# A helical minibinder against a hemerythrin-like domain

A proline sat at the heart of the site, where a loop ending in alanine and glycine ran into a helix. Nearby, a second helical stretch offered a tyrosine, a lysine and an isoleucine. The target was a hemerythrin-like domain-containing protein from Chloroflexota, and the binder was a 65-residue minibinder. None of these designs was made or tested; all structures and binding effects were predicted.

Target sequence: MKATEILMEEHRVIERVLTALERAATRLSNGQEVYLRFFTGTTVFIKNFADGCHHQKEEGILFPAMIENGLSKDAGPIAVMLAEHEEGRRLTQKMRQALERLQTTDASRSELVQNALSYVKLLRQHIYKEDNILFPMADKVIPVDQQQQILDAFMLVERDETGESVHEKYLGLAVRLEQECLR

Starting design: KKKKKKKKIKKIKKMIKQFEKFAKFMKKLIEEDGDEDDKELFLQVLEEIFEHLIEKIEKILKSLQ

Predicted structure:
């Protein structure tokens, strides 16, 4: 399996959580009850899987390999993708802050909803651009003989301190988040 | 100071040239295999890259004042 195929499979899991988050945020904005545990679980998924594994592999391994093979760091799509990763981190940090404050003010509900929906919109477009532009470019510019080195490096990021698979753990969390959202 | 200014201008020129290479590459892809959805996506990405590039250039130019 190619490195970009691993990342695209992860996109499918992330998109499932984004749909659940969008539904929950919309319900909350309409005055419907949504368990705060759902939003807390979603921020854990985003921090540890979407950002801590998926984007870490992109920023630390894939994008450097693309730059080494001729793509511009500053004047091409990689610069835009990196900026969107930082904006995503900013939006999810605001979500976490709003969750801490929801125990004390209603204004934090609006902040949670706004940042959640902004994050969903950002990440859907981000994923679409990676799937259809960036990852095809990566497959074209990175020599085939570098593929195993990239895959080996991915494996190091994909294991936690106990040696357990990050994918298995956070796929399970994603399934639970979807189930909670449907209820 | 003059050498530092000249190095920054050279960096700007390099960034513009790299953007032009990418834009030509995407234009060629659109002309050969693109449909309307591909054209819209490529234009969106080019605009985003250009906006990001302008911001970086403005920051470099401010550092010369």
């Amino acid at each position: 399996m190619k490195a970009t195929e691993i990342l695209m499979e992860e996109h499918r899991v992330i998109e499932r959580v984004l749909t659940a988050l969008e539904r929950a945020a919309t319900r909350l904005s309409n005055g419907q009850e949504v368990y705060l545990r759902f939003f807390t679980g979603t921020t854990v998924f985003i921090k540890n899987f979407a950002d801590g594994c998926h984007h870490q592999k992109e920023e630390g391994i894939l994008f450097p390999a693309m730059i080494e093979n001729g793509l511009s760091k500053d004047a091409g799509p990689i610069a835009v993708m990196l900026a969107e990763h930082e904006e995503g981190r900013r939006l999810t940090q605001k979500m976490r802050q709003a969750l801490e404050r929801l125990q004390t003010t209603d204004a934090s509900r609006s902040e949670l909803v706004q940042n959640a929906l902004s994050y969903v919109k950002l990440l859907r477009q981000h994923i679409y651009k990676e799937d259809n532009i960036l990852f095809p470019m990566a497959d074209k510019v990175i020599p085939v003989d570098q593929q195993q080195q990239i895959l080996d490096a991915f494996m190091l990021v994909e294991r936690d301190e106990t040696g357990e698979s990050v994918h298995e753990k956070y796929l399970g969390l994603a399934v639970r988040l979807e189930q909670e959202c449907l209820r | 100071k003059k050498k530092k200014k000249k190095k920054k201008i050279k960096k700007i020129k390099k960034m513009i040239k790299q953007f032009e290479k990418f834009a030509k590459f995407m234009k060629k892809l659109i002309e050969e295999d693109g449909d309307e959805d591909d054209k819209e996506l490529f234009l969106q990405v080019l605009e985003e890259i250009f906006e990001h590039l302008i911001e970086k250039i403005e920051k470099i130019l401010k550092s010369l004042q």

The binder met the site with two helices. From the first, Phe22 and Met26 reached target Pro77, Ile133 and Met137, while the second lay across the surface from target Tyr128 to Asp74. Each round mutated the baseline, meaning the best design up to that point, and was judged against it.

## The surface around Pro77

In round 1, I49Q made predicted binding much weaker. Binder Ile49, on the second helix, had rested against target Gly76, Pro77 and Val80, and with glutamine there the binder could not be placed with confidence. This largely nonpolar patch probably offered an amide too little in return for the water it would shed.

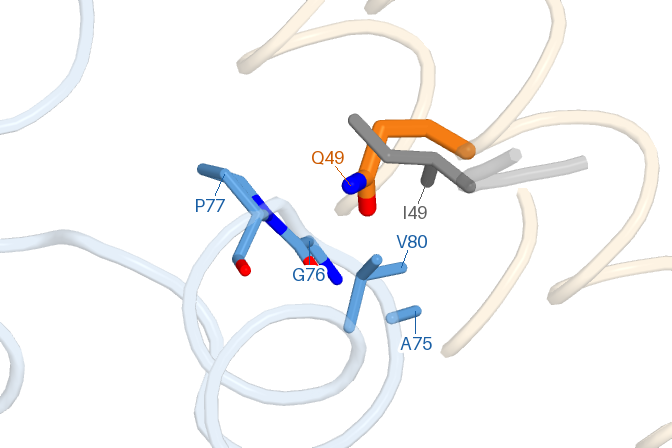
I49Q beside target Ala75, Gly76, Pro77 and Val80, with the old side chain in gray, the new one in orange and target residues in blue. Here and below, any dashes link polar atoms that lie close in one sampled model; the description keeps to bonds found in a majority of the models.

Round 2 combined K11Y with H52W, and predicted affinity fell sharply. Binder Lys11 had only grazed target Asp74 from the first helix, whereas His52 had lain against target Ala79 and Val80. No reliable complex emerged. Crowding by tryptophan was a plausible cause, but this round could not separate the mutations.

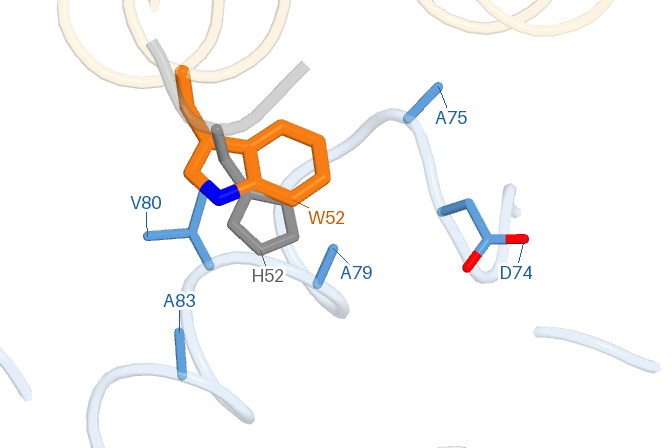
H52W with target Asp74, Ala75, Ala79, Val80 and Ala83.

## The polar rim and the first helix

Q44M, in round 3, was computed to be unfavorable. Binder Gln44, on the second helix, had formed a hydrogen bond with target Gln125. Methionine instead leaned on Gln125 and Lys129, and nonpolar contact with these flexible, polar target residues was apparently a poor substitute.

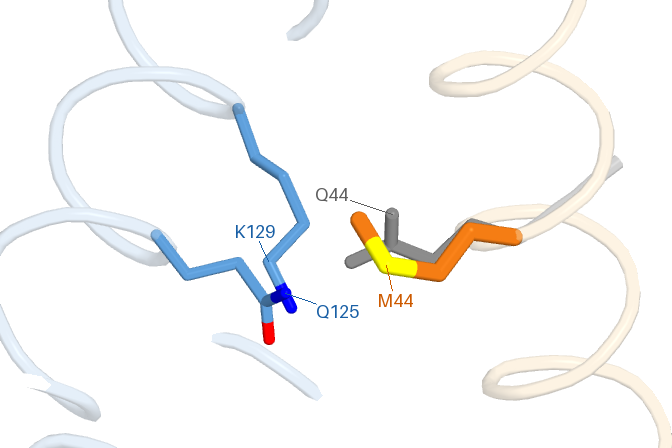
Q44M next to target Gln125 and Lys129.

Round 4 paired F22L with E48M and was predicted to weaken binding. Binder Phe22 had covered target Pro77 and Met137, and binder Glu48 had formed a salt bridge with target Lys129 while sitting near the like-charged Glu84. The variant had no dependable docking geometry. Any relief of repulsion seemed outweighed by losing the ring, the salt bridge or both.

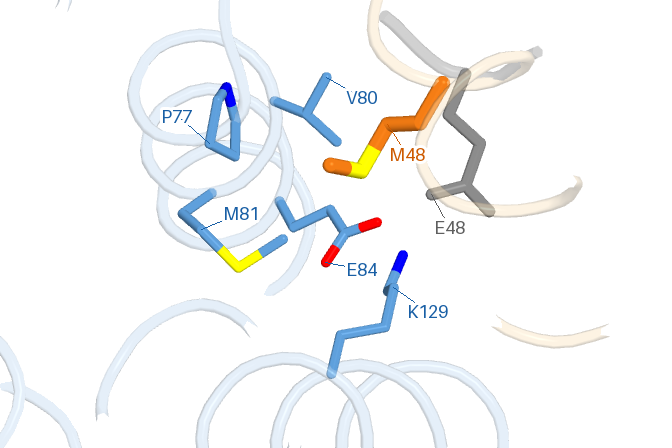
E48M, laid onto the baseline's pose, among target Pro77, Val80, Met81, Glu84 and Lys129.

In round 5, M15R and F22L together were predicted to be severely damaging. Binder Met15 had lain at the fringe of target Asp74 and Ala75. An arginine might in principle have paired with that aspartate, but no trustworthy arrangement was found. Both variants carrying Leu22 had now lost ground, which cast suspicion on that mutation without isolating it.

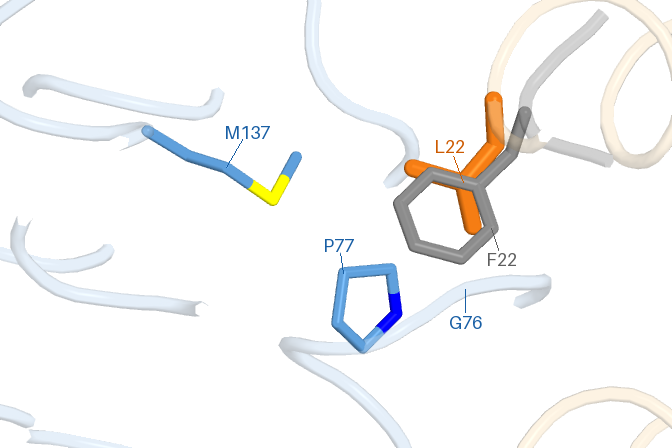
F22L facing target Gly76, Pro77 and Met137.

## Around Lys129 and Ile133

Round 6 introduced L41V and V45E, and predicted affinity fell. Binder Leu41 had spanned target Tyr128, Asn132 and Ile133, but the shorter valine reached only Tyr128. Binder Glu45 kept valine's contacts with target Lys129 and Ile133 and added a salt bridge to the lysine. Meanwhile binder Gln44 lost its hydrogen bond and Glu48 its packing against Lys129. The new ion pair apparently did not cover these losses.

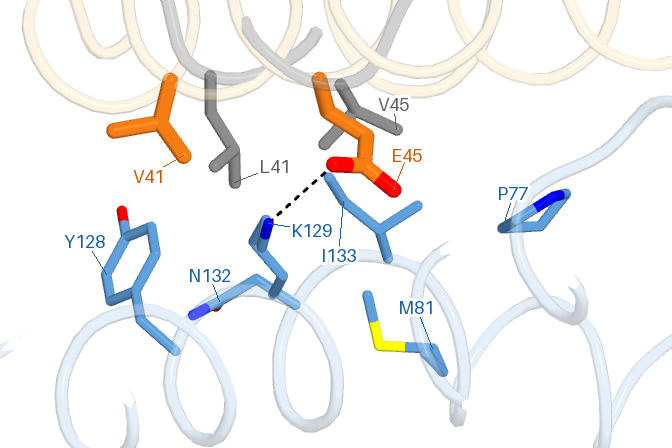
L41V and V45E with target Pro77, Met81, Tyr128, Lys129, Asn132 and Ile133.

With F22W and M26Y in round 7, predicted binding was far weaker. On the binder's first helix, Phe22 had met target Pro77 and Met137, and Met26 had met target Ile133. Larger aromatic groups may have overfilled this space, although the modelled complex was too uncertain to reveal a particular clash.

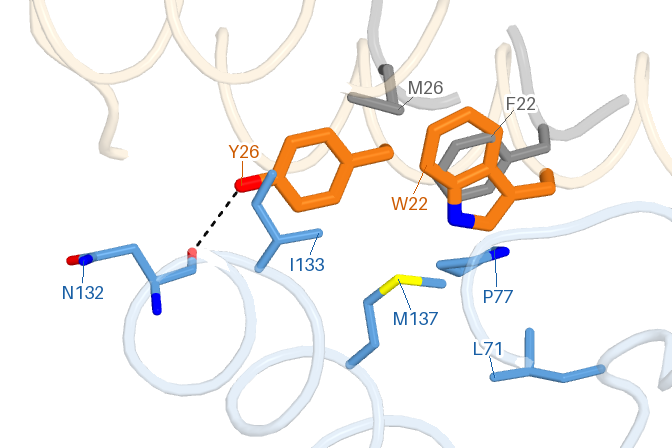
F22W and M26Y near target Leu71, Pro77, Asn132, Ile133 and Met137.

Round 8 tried V45Q alone, which was computed to be unfavorable. Binder Gln45 retained contact with target Ile133 but not Lys129. As in round 6, binder Gln44 lost its hydrogen bond and Glu48 its packing. Taken together, the two rounds suggested that polar groups were poorly suited to position 45.

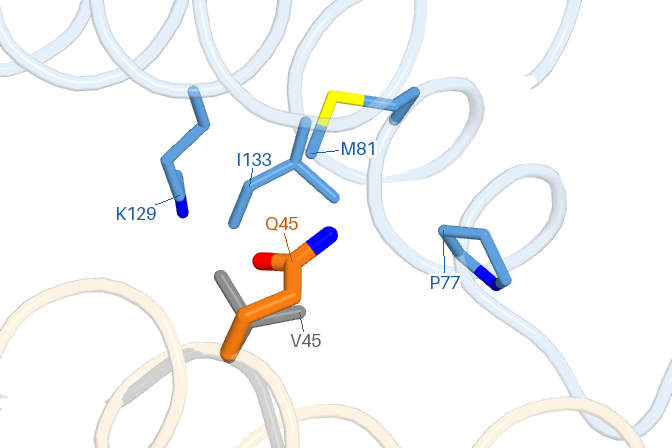
V45Q amid target Pro77, Met81, Lys129 and Ile133.

## Along the binder's second helix

In round 9, H52W on its own lowered predicted affinity steeply. Where the binder's histidine had fitted against target Ala79 and Val80, tryptophan left no credible binding mode. This mutation was therefore enough to produce a loss like that of round 2, probably because its double ring needed more room than the target helix allowed.

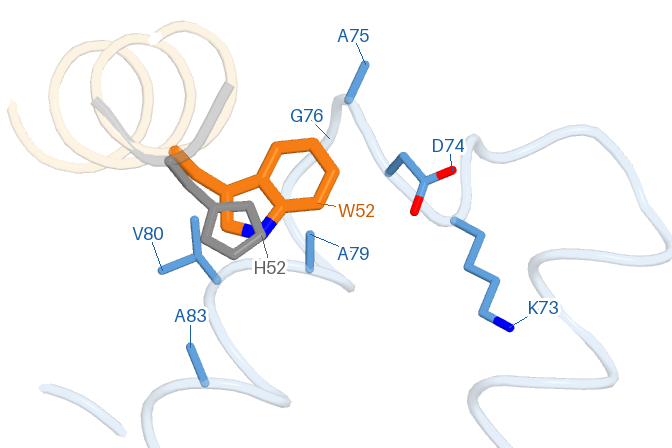
H52W, laid onto the baseline's pose, near target Asp74, Ala75, Gly76, Ala79, Val80 and Ala83.

Round 10's mutation, Q44Y, was predicted to be damaging. The binder's tyrosine merely brushed target Gln125 and Lys129, and the hydrogen bond to Gln125 was gone. Binder Met15 settled against target Ala75, but this did not compensate. Like methionine, tyrosine seemed to offer nothing on this rim that made up for glutamine's amide.

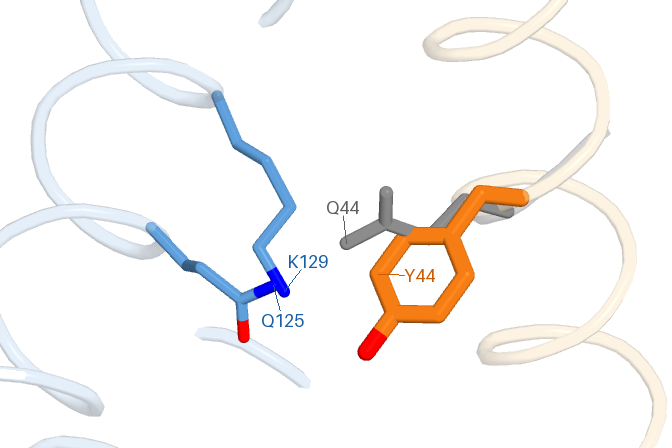
Q44Y alongside target Gln125 and Lys129.

Round 11 tried V45F, and predicted affinity rose. Binder Val45 had touched target Lys129 and Ile133; phenylalanine kept both and extended to Pro77, Val80 and Met81, apparently filling a hydrophobic hollow between the target's helices. Binder Asp38 gained a hydrogen bond to target Tyr128, and binder Met15 and Leu53 closed onto target Ala75.

In exchange, binder Leu41 left target Ile133, Glu48 stopped packing against target Lys129, and Gln44 lost its hydrogen bond, which was thus dispensable in this setting. V45F was carried into the baseline.

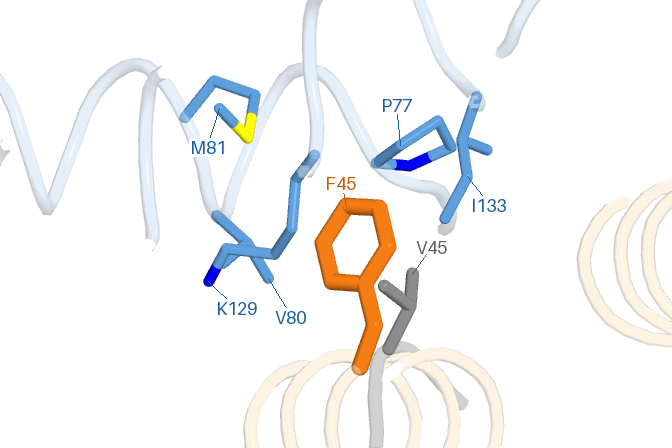
V45F with target Pro77, Val80, Met81, Lys129 and Ile133.

F25T and I49L, in round 12, gave weaker predicted binding. Binder Phe25, on the first helix, had reached target Met137 and Lys140, while threonine reached only Met137. Binder Leu49 kept isoleucine's partners, Gly76, Pro77 and Val80. The salt bridge to target Asp74 passed from binder Lys56 to Lys11, and binder Leu53 came away from target Ala75. Either the missing ring or leucine's different branching could have been responsible.

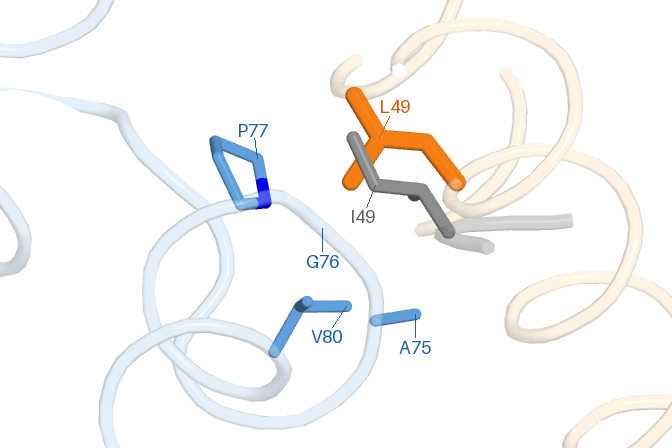
I49L beside target Ala75, Gly76, Pro77 and Val80.

In round 13, E48D was predicted to strengthen binding. Binder Glu48 had held a salt bridge with target Lys129. The shorter aspartate gave this up and tucked against target Val80, still close to the negative charge of Glu84. Binder Asp38 and Phe42 gained packing with target Tyr128, and Leu41 with target Gln125, while binder His52 lost Val80. The benefit seemed to come from a better-seated helix more than from charge, and E48D joined the baseline.

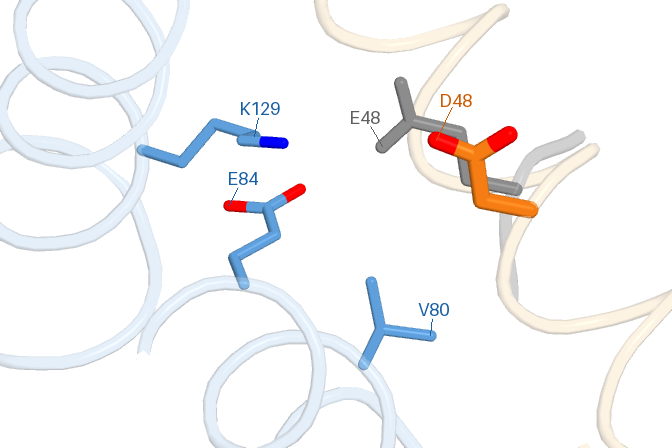
E48D among target Val80, Glu84 and Lys129.

## The hydrophobic center

Round 14 made the mutation F45M, computed to be strongly unfavorable. In the baseline, binder Phe45 now also touched target Leu134. Methionine kept target Pro77, Met81, Lys129 and Ile133 but missed Val80 and Leu134. Binder Phe22, Asp38 and Leu41 also lost packing, although Asp48 gained a salt bridge with target Lys129. Hydrophobicity alone appeared insufficient here, since a thin, flexible chain could not fill the space as a broad ring did.

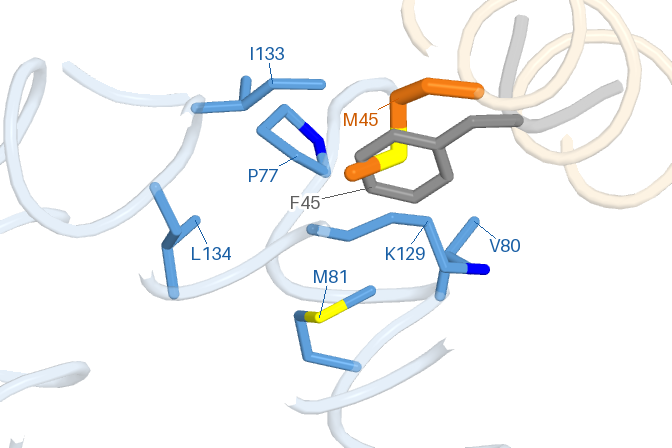
F45M surrounded by target Pro77, Val80, Met81, Lys129, Ile133 and Leu134.

Predicted affinity fell with L29A in round 15. Binder Leu29, on the first helix, had pressed against target Ile133, whereas alanine made no consistent contact. Binder Phe45 also slipped from target Leu134, suggesting that the leucine both covered Ile133 and helped keep the ring in position.

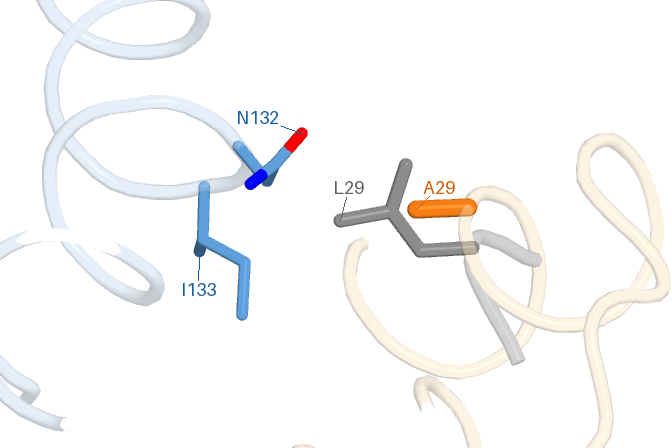
L29A opposite target Asn132 and Ile133.

## The loop from Gly70 to Gly76

Round 16 combined I49V and H52V, a pair predicted to be advantageous. Binder Val49 preserved isoleucine's contacts with target Gly76, Pro77 and Val80, and position 52 shifted from target Ala79 to Ala75. Binder Lys56 replaced Leu53 against Ala75, and binder Gln18 moved its hydrogen bond from target Ser72 to the backbone of Gly70. Compact side chains may have let the helix settle better against the loop, though neither mutation could be credited alone. Both entered the baseline.

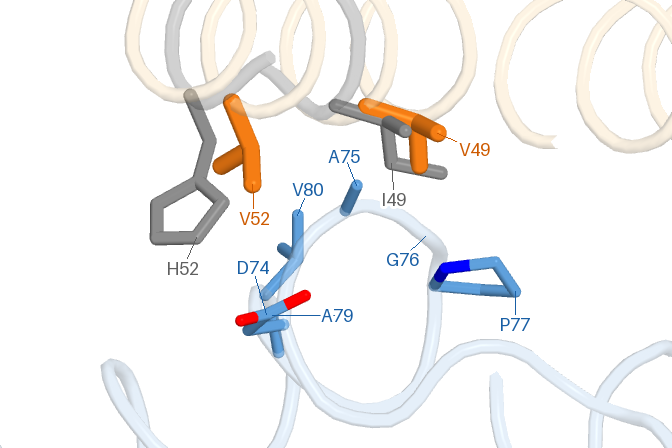
I49V and H52V with target Asp74, Ala75, Gly76, Pro77, Ala79 and Val80.

Q18E, in round 17, was predicted to be tolerated, with essentially no change. Binder Gln18, on the first helix, had bonded to the backbone of target Gly70. Glutamate, which lacks the amide's hydrogen-bond donor, only skimmed Gly70 and Ser72. That bond therefore seemed to contribute little, and the baseline kept Gln18.

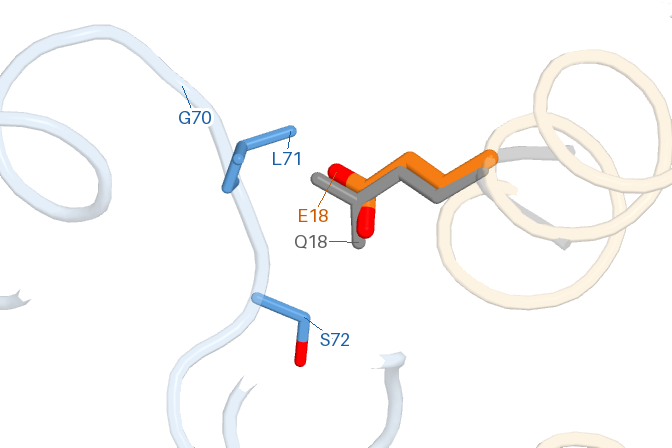
Q18E near target Gly70, Leu71 and Ser72.

## The whole interface

The best design was that of round 16, carrying V45F, E48D, I49V and H52V. Its predicted binding was far stronger than that of the starting design, and its interface was modelled with confidence.

Final design: KKKKKKKKIKKIKKMIKQFEKFAKFMKKLIEEDGDEDDKELFLQFLEDVFEVLIEKIEKILKSLQ

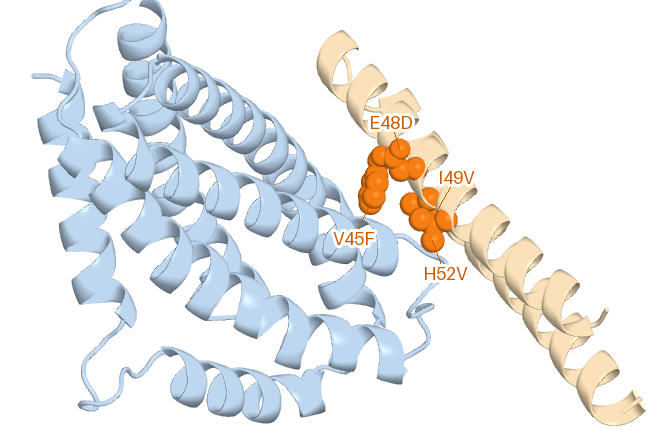
The final complex, with the target in pale blue, the binder in pale orange and side chains that differ from the start as orange spheres.

The predictions favored a hydrophobic center built on phenylalanine at binder position 45, bridging target Pro77, Val80 and Met81 on one side and Lys129, Ile133 and Leu134 on the other. Valine, methionine and polar residues all did less well there. Around it, binder Phe22, Phe25, Met26 and Leu29 covered target Pro77, Ile133 and Met137, while binder Asp38, Leu41 and Phe42 gathered around target Tyr128. Variants that shrank or enlarged these supporting hydrophobic residues all scored poorly against their baselines, though only Leu29 was tested alone.

Toward the target loop, the predictions preferred compact side chains: aspartate at binder position 48, a beta-branched nonpolar residue at 49, and valine at 52 when paired with Val49. They argued against glutamine at 49, tryptophan at 52, and methionine or tyrosine in place of Gln44. Salt bridges to target Lys129 were a poor guide, since variants that gained one lost predicted affinity and E48D improved while giving one up. On this surface, the predictions rewarded a close fit more consistently than an added charge pair.